Nanobody design against 1,5-anhydro-D-fructose reductase

This site on 1,5-anhydro-D-fructose reductase from Pseudomonadota posed a problem of mixed chemistry. Its largely helical surface set leucine, isoleucine and alanine beside lysine, glutamate and arginine, so a binder had to cover nonpolar groups without stranding nearby charges.

Target sequence: MKQIRTGLIGTGYIGRCHAIAYSQVATVFPLKAELVLDYLAEITPELAEQKAREFGFKRATGNWRDIVNDPNIDVIDICTPNFLHKEIALAAIANGKHVYSENLLH

Starting nanobody: QVKLQQSGGGLVQPGGSLRLSCAASESISSYDAMGWYRQAPGNQRELVATILDSGSILYADSVKGRFTISRDNAKNTVYLQMNNLEPGDTAVYYCNLIKLRGWTSADHYWGQGTQVTVSS

Folding the sequences together gives this model.
């Protein structure tokens, strides 16, 4: 089974909702690939580690750039405040990642 | 559509330096990111360096500290200074501009490619 490895950046309200949905996706849908909850970023390493344990992510970082630059990450879910969205999205696109982002400006 | 004209590649010995240039046919300041990628035979094209419209710069780990990206908006030109070159840097180097079309989608614009060969 092919693995799709995810990075979650930000764990505020939207980030928590996305993390819950990820944990439940195999329960609701027949999957043709394994979804791996791999890397989670927050504003500090300590908060990131706490949230990674809470949401079932394998790794944690206080620096979102670690996720965007990781060659093993396939998809990046951007759940940060709006002022960071464009920079993170551009960095992810430049690194060839699939990007998922809630459009908080609309 | 923007045209990207590259120059500055070639053959160099290990430890040497090269400077790549990429001149755009229109203002590069209207794009969201500008940078350099490379592709060695049998490999996927990989990011080398990029300047985001915020001014932040990303480098691949393999070139950090050895390569420097810069731009001259007045000349619509992006540069890559490559120092302390290694055989592993041998590849075709491509200039790139990125224009966001939505929150998660973008167009990529590519130069013609410039061969860099590092060998003794």
């Amino acid at each position: 089974m092919k693995q799709i490895r995810t990075g979650l950046i930000g764990t505020g309200y939207i980030g928590r909702c996305h993390a819950i949905a990820y944990s439940q996706v195999a329960t609701v849908f027949p999957l043709k690939a394994e979804l791996v909850l791999d890397y989670l970023a927050e504003i500090t390493p300590e908060l990131a580690e706490q949230k990674a344990r809470e949401f079932g992510f394998k790794r944690a970082t206080g620096n979102w750039r670690d996720i965007v630059n990781d060659p093993n990450i396939d998809v990046i879910d951007i759940c940060t405040p709006n002022f960071l969205h464009k920079e993170i999205a551009l960095a992810a696109i430049a690194n060839g990642k699939h990007v998922y982002s809630e459009n908080l400006l609309h | 559509q923007v045209k990207l004209q590259q120059s500055g590649g070639g053959l160099v010995q290990p430890g040497g330096s090269l400077r790549l240039s990429c001149a755009a046919s229109e203002s590069i300041s209207s794009y969201d990111a500008m940078g350099w990628y490379r592709q060695a035979p049998g490999n996927q094209r990989e990011l080398v360096a990029t300047i985001l419209d915020s001014g932040s710069i990303l480098y691949a780990d393999s070139v950090k500290g050895r390569f420097t990206i810069s731009r001259d908006n007045a000349k619509n030109t992006v540069y890559l200074q490559m120092n302390n070159l290694e055989p592993g840097d041998t590849a075709v180097y491509y200039c790139n501009l990125i224009k966001l079309r939505g929150w998660t989608s973008a167009d990529h614009y590519w130069g013609q490619g410039t061969q860099v060969t590092v060998s003794s």

All structures and binding changes were computed predictions, not measurements. Numbering ran sequentially along each chain. Each trial edited the incumbent, the best nanobody so far.

Trial 1. The edits were A to D at position 33, which grazed target L90, and A to T at position 106, which rested against target I93. They left the predicted hold far looser than the starting design's and were dropped. No reliable pose emerged. Added charge or bulk beside these nonpolar residues may have been responsible.

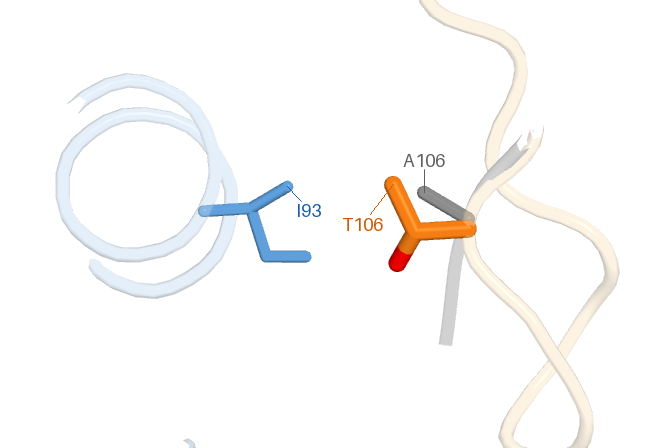
A to T at position 106 near target I93, overlaid on the earlier pose, with the old side chain gray, the new orange and target residues blue. In every panel, a dashed line is a polar contact in that particular model; the text counts only contacts that most of the models share.

Trial 2. L to I at position 58, which touched target A91, came with W to G at position 103, which contacted target H85, N103 and H106 and hydrogen-bonded to that asparagine. The pair made predicted binding stronger and was carried forward. Binder I58 still touched target A91, while G103 had no steady partner. Glycine may have let CDR3 settle more comfortably, but the contacts did not explain the gain.

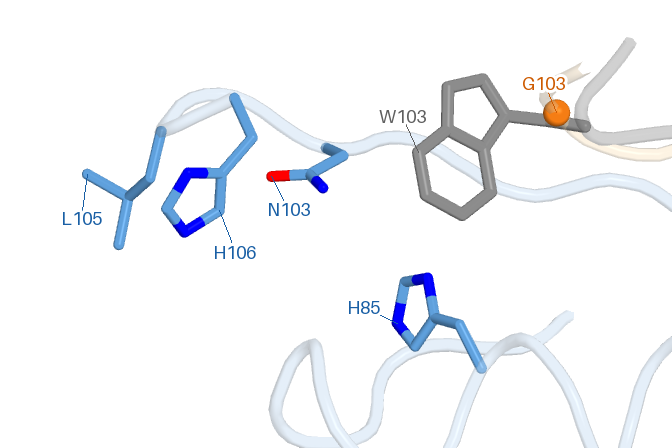
W to G at position 103, with target H85, N103, L105 and H106.

Trial 3. L to F at position 52 accompanied I to F at position 58. Both old residues touched target A91, and the leucine also met target L90. Against the incumbent, modelled binding proved inferior. Binder F52 added target A94 and F58 shifted to target N69, but binder S54 and S56 lost their hydrogen bonds to target E87. The rings may have displaced CDR2.

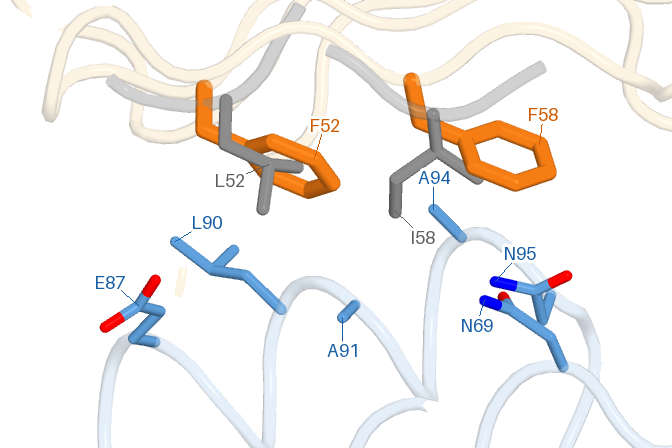
L to F at position 52 and I to F at position 58, with target N69, E87, L90, A91, A94 and N95.

Trial 4. A to L at position 106 enlarged the residue facing target I93. It left the predicted hold far looser, with no dependable pose. Since leucine was also nonpolar, lack of room was the likely cause, consistent with trial 1.

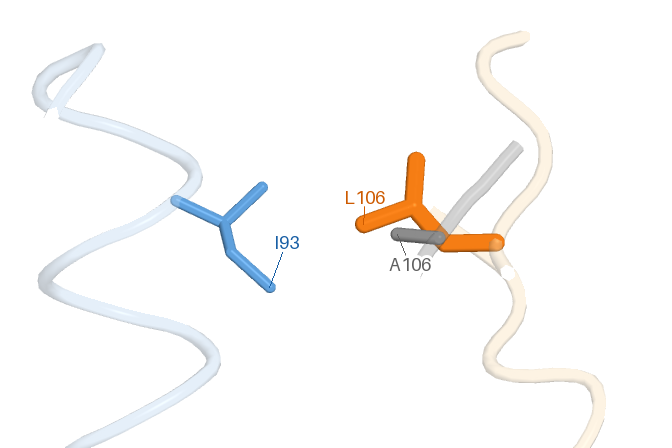
A to L at position 106, beside target I93.

Trial 5. L to Q at position 52, which lay against target L90 and A91, came with S to R at position 105, which had no steady contact. They made predicted binding stronger, and both were kept. Binder Q52 touched target E87 and L90 and hydrogen-bonded to the E87 backbone, while binder T50 gained target A94 and I58 gained target R65. Glutamine plausibly suited this polar and nonpolar boundary, although R105, still without a partner, could have helped indirectly.

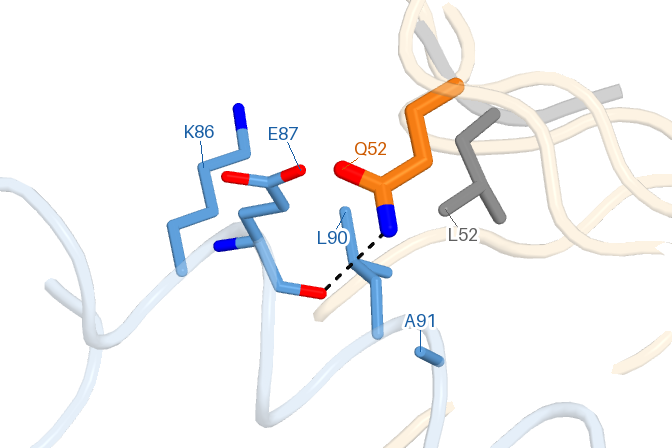
L to Q at position 52, with target K86, E87, L90 and A91.

Trial 6. D to W at position 32 replaced a residue that salt-bridged target K86 and touched L90, while G to L at position 102 replaced one that brushed target H106. Compared with the incumbent, computed binding was far inferior, and no credible pose remained. Crowding by tryptophan was plausible, but neither edit was tested alone.

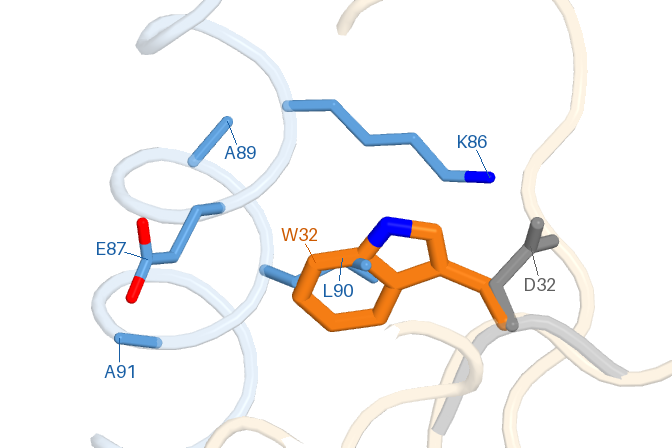
D to W at position 32, overlaid on the earlier pose, with target K86, E87, A89, L90 and A91.

Trial 7. I to W at position 98, which covered target I93 and A94, was paired with G to A at position 103, which skimmed target L104 and H106. They left the modelled hold far looser. Binder W98 met target L90 and A94, and A103 grazed target H85 and A89. Contacts from binder I58, Y59 and L100 were lost, suggesting that the large ring had shifted the whole interface.

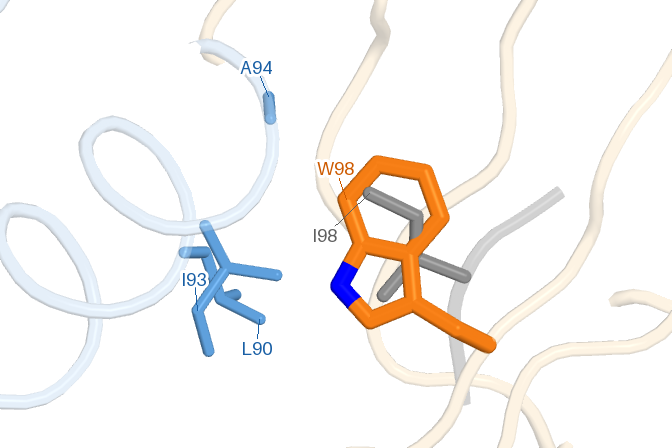
I to W at position 98, with target L90, I93 and A94.

Trial 8. L to F at position 100 altered a residue lying across target K86 and L90. It made predicted binding weaker. The ring kept target L90 but exchanged K86 for I93, so leucine's shape probably fitted this spot better.

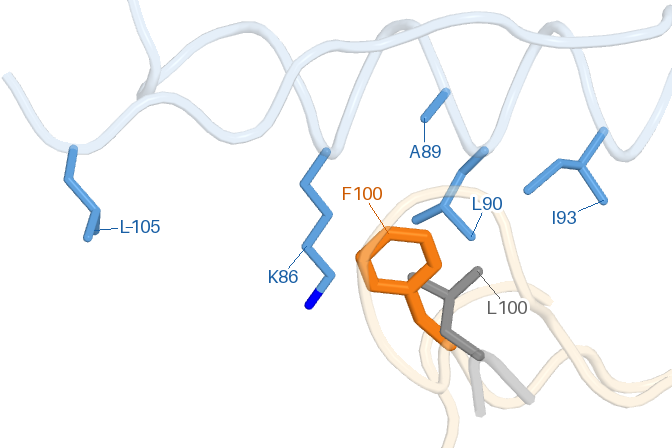
L to F at position 100, with target K86, A89, L90, I93 and L105.

Trial 9. D to Q at position 32, the partner of target K86 and L90, came with G to K at position 102, which brushed target H106. Predicted binding was indistinguishable from that of the incumbent, which stayed. Binder Q32 kept only target L90, and K102 grazed target L105. The salt bridge therefore seemed dispensable here, perhaps because binder D53 also paired with target K86.

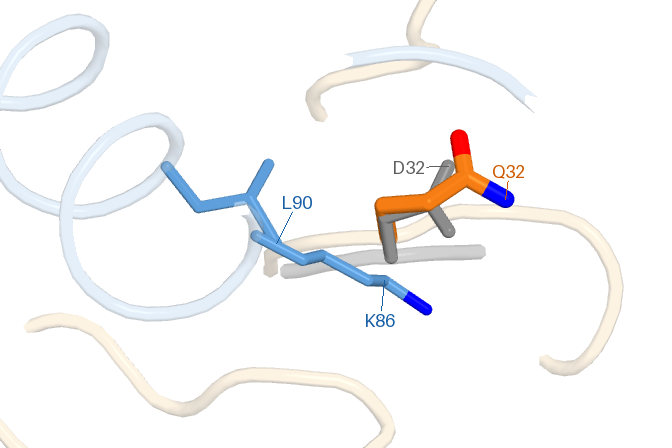
D to Q at position 32, with target K86 and L90.

Trial 10. S to R at position 56, which hydrogen-bonded to target E87, accompanied G to Y at position 103, which skimmed target L104 and H106. They left the expected hold looser. Binder Y103 touched target H85, and R56 salt-bridged target E87 but approached R65. Contacts with target R65, N69 and N95 disappeared, so repulsion between the arginines may have outweighed the new bridge.

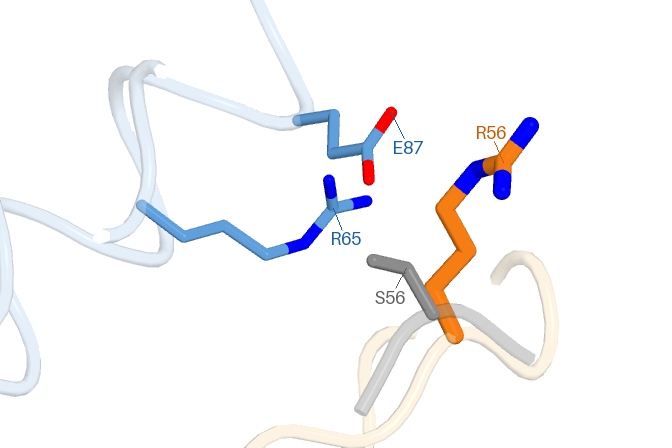
S to R at position 56, with target R65 and E87.

Trial 11. The edits were I to L at position 98, against target I93 and A94, and G to D at position 103, near target L104 and H106. They made predicted binding little different and were not kept. Binder L98 retained target A94, and D103 rested on target L104. Position 98 apparently tolerated another aliphatic residue of equal size.

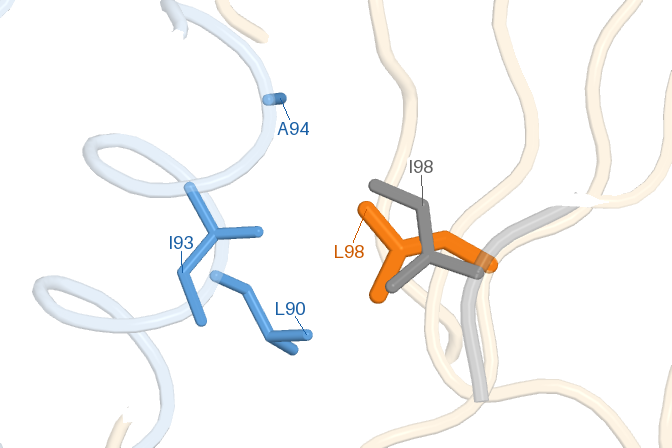
I to L at position 98, with target L90, I93 and A94.

Trial 12. I to P at position 58, which contacted target W64 and R65, came with G to D at position 103, near target L104 and H106. Set against the incumbent, modelled binding was inferior. Binder P58 had no steady contact, D103 made only glancing ones, and Y59 lost its backbone hydrogen bond to target N69. Since trial 11 tolerated the aspartate, backbone distortion by proline was the likelier cause.

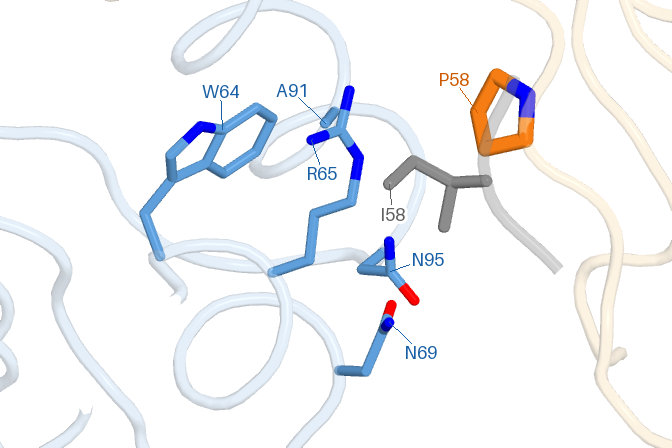
I to P at position 58, with target W64, R65, N69, A91 and N95.

Trial 13. D to E at position 32 and L to E at position 100 changed two residues touching target K86 and L90, the first also forming a salt bridge. They left the predicted hold far looser, without a reliable pose. Burying extra charge against target L90 may have been costly, though the edits were not separated.

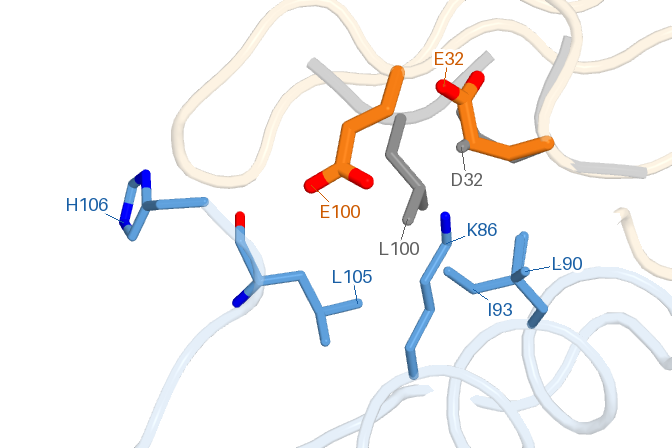
D to E at position 32 and L to E at position 100, overlaid on the earlier pose, with target K86, L90, I93, L105 and H106.

Trial 14. I to L at position 58, against target W64 and R65, restored the starting residue. It made predicted binding stronger and was kept. Binder L58 met target R65 and N69, which gained hydrogen bonds from the binder's I57 backbone and D61 respectively. Moving the side-chain branch away from the backbone probably let this segment lie closer.

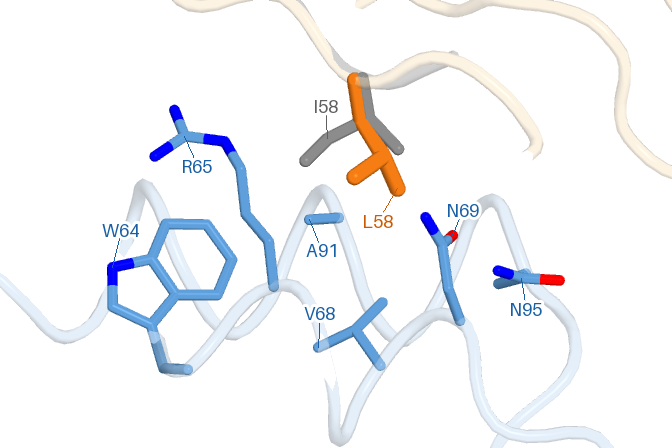
I to L at position 58, with target W64, R65, V68, N69, A91 and N95.

Trial 15. S to P at position 56, which hydrogen-bonded to target R65 and E87, accompanied I to N at position 57, whose backbone bonded to the same arginine. Beside the incumbent, computed binding was far inferior, with no trustworthy pose. Losing the hydroxyl and constraining the backbone may have broken this network.

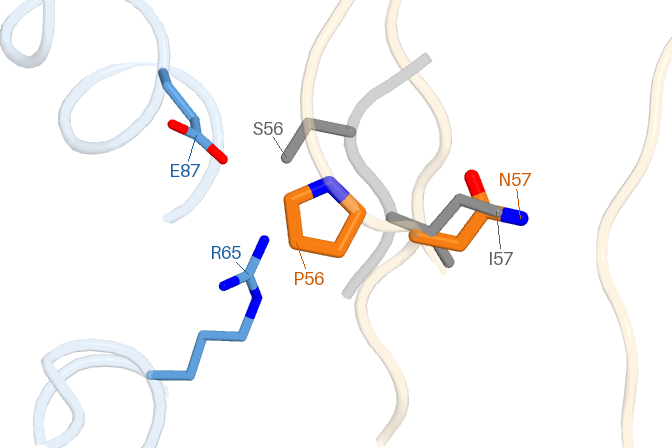
S to P at position 56 and I to N at position 57, overlaid on the earlier pose, with target R65 and E87.

Trial 16. T to R at position 50, which touched target A94, came with L to K at position 58, which touched target R65 and N69. They left the predicted hold far looser, and no convincing pose emerged. Crowding at target A94 or repulsion from R65 could have been responsible.

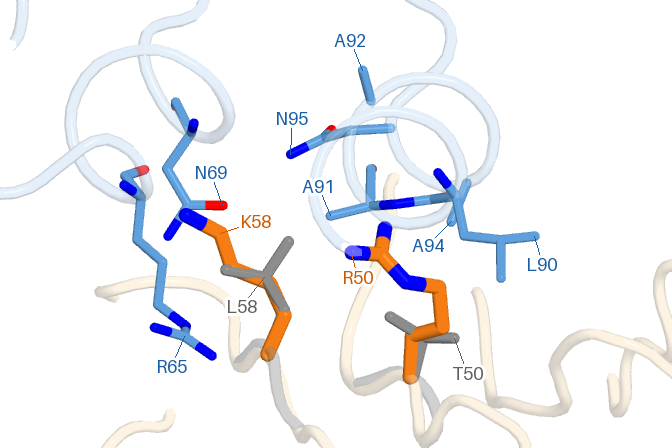
T to R at position 50 and L to K at position 58, overlaid on the earlier pose, with target residues including R65, N69 and A94.

The best design came from trial 14 and had a confidently modelled interface, with predicted binding far stronger than at the start. Its net edits were L to Q at position 52, W to G at position 103 and S to R at position 105.

Final sequence: QVKLQQSGGGLVQPGGSLRLSCAASESISSYDAMGWYRQAPGNQRELVATIQDSGSILYADSVKGRFTISRDNAKNTVYLQMNNLEPGDTAVYYCNLIKLRGGTRADHYWGQGTQVTVSS

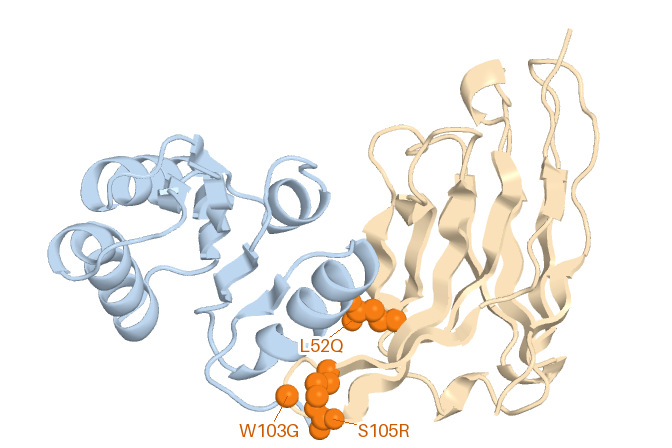
The final complex, with the target pale blue, the binder pale orange and side chains differing from the start as orange spheres.

The predictions favored modestly sized side chains over target L90, I93 and A94: leucine at binder position 100, isoleucine or leucine at 98 and alanine at 106, supported by binder Y37, L47 and T50. Around that patch they favored polar partners, with binder Q52 and S56 at target E87 and binder D32 and D53 at target K86, although glutamine was tolerated at 32. Leucine at binder position 58, flanked by backbone hydrogen bonds, best suited target R65 and N69, and binder position 103 needed no large side chain. Judging often from paired edits, the predictions disfavored new aromatic rings at the interface, extra bulk at binder position 106, proline at 56 or 58, positive charge near target R65, and added charge over the nonpolar patch.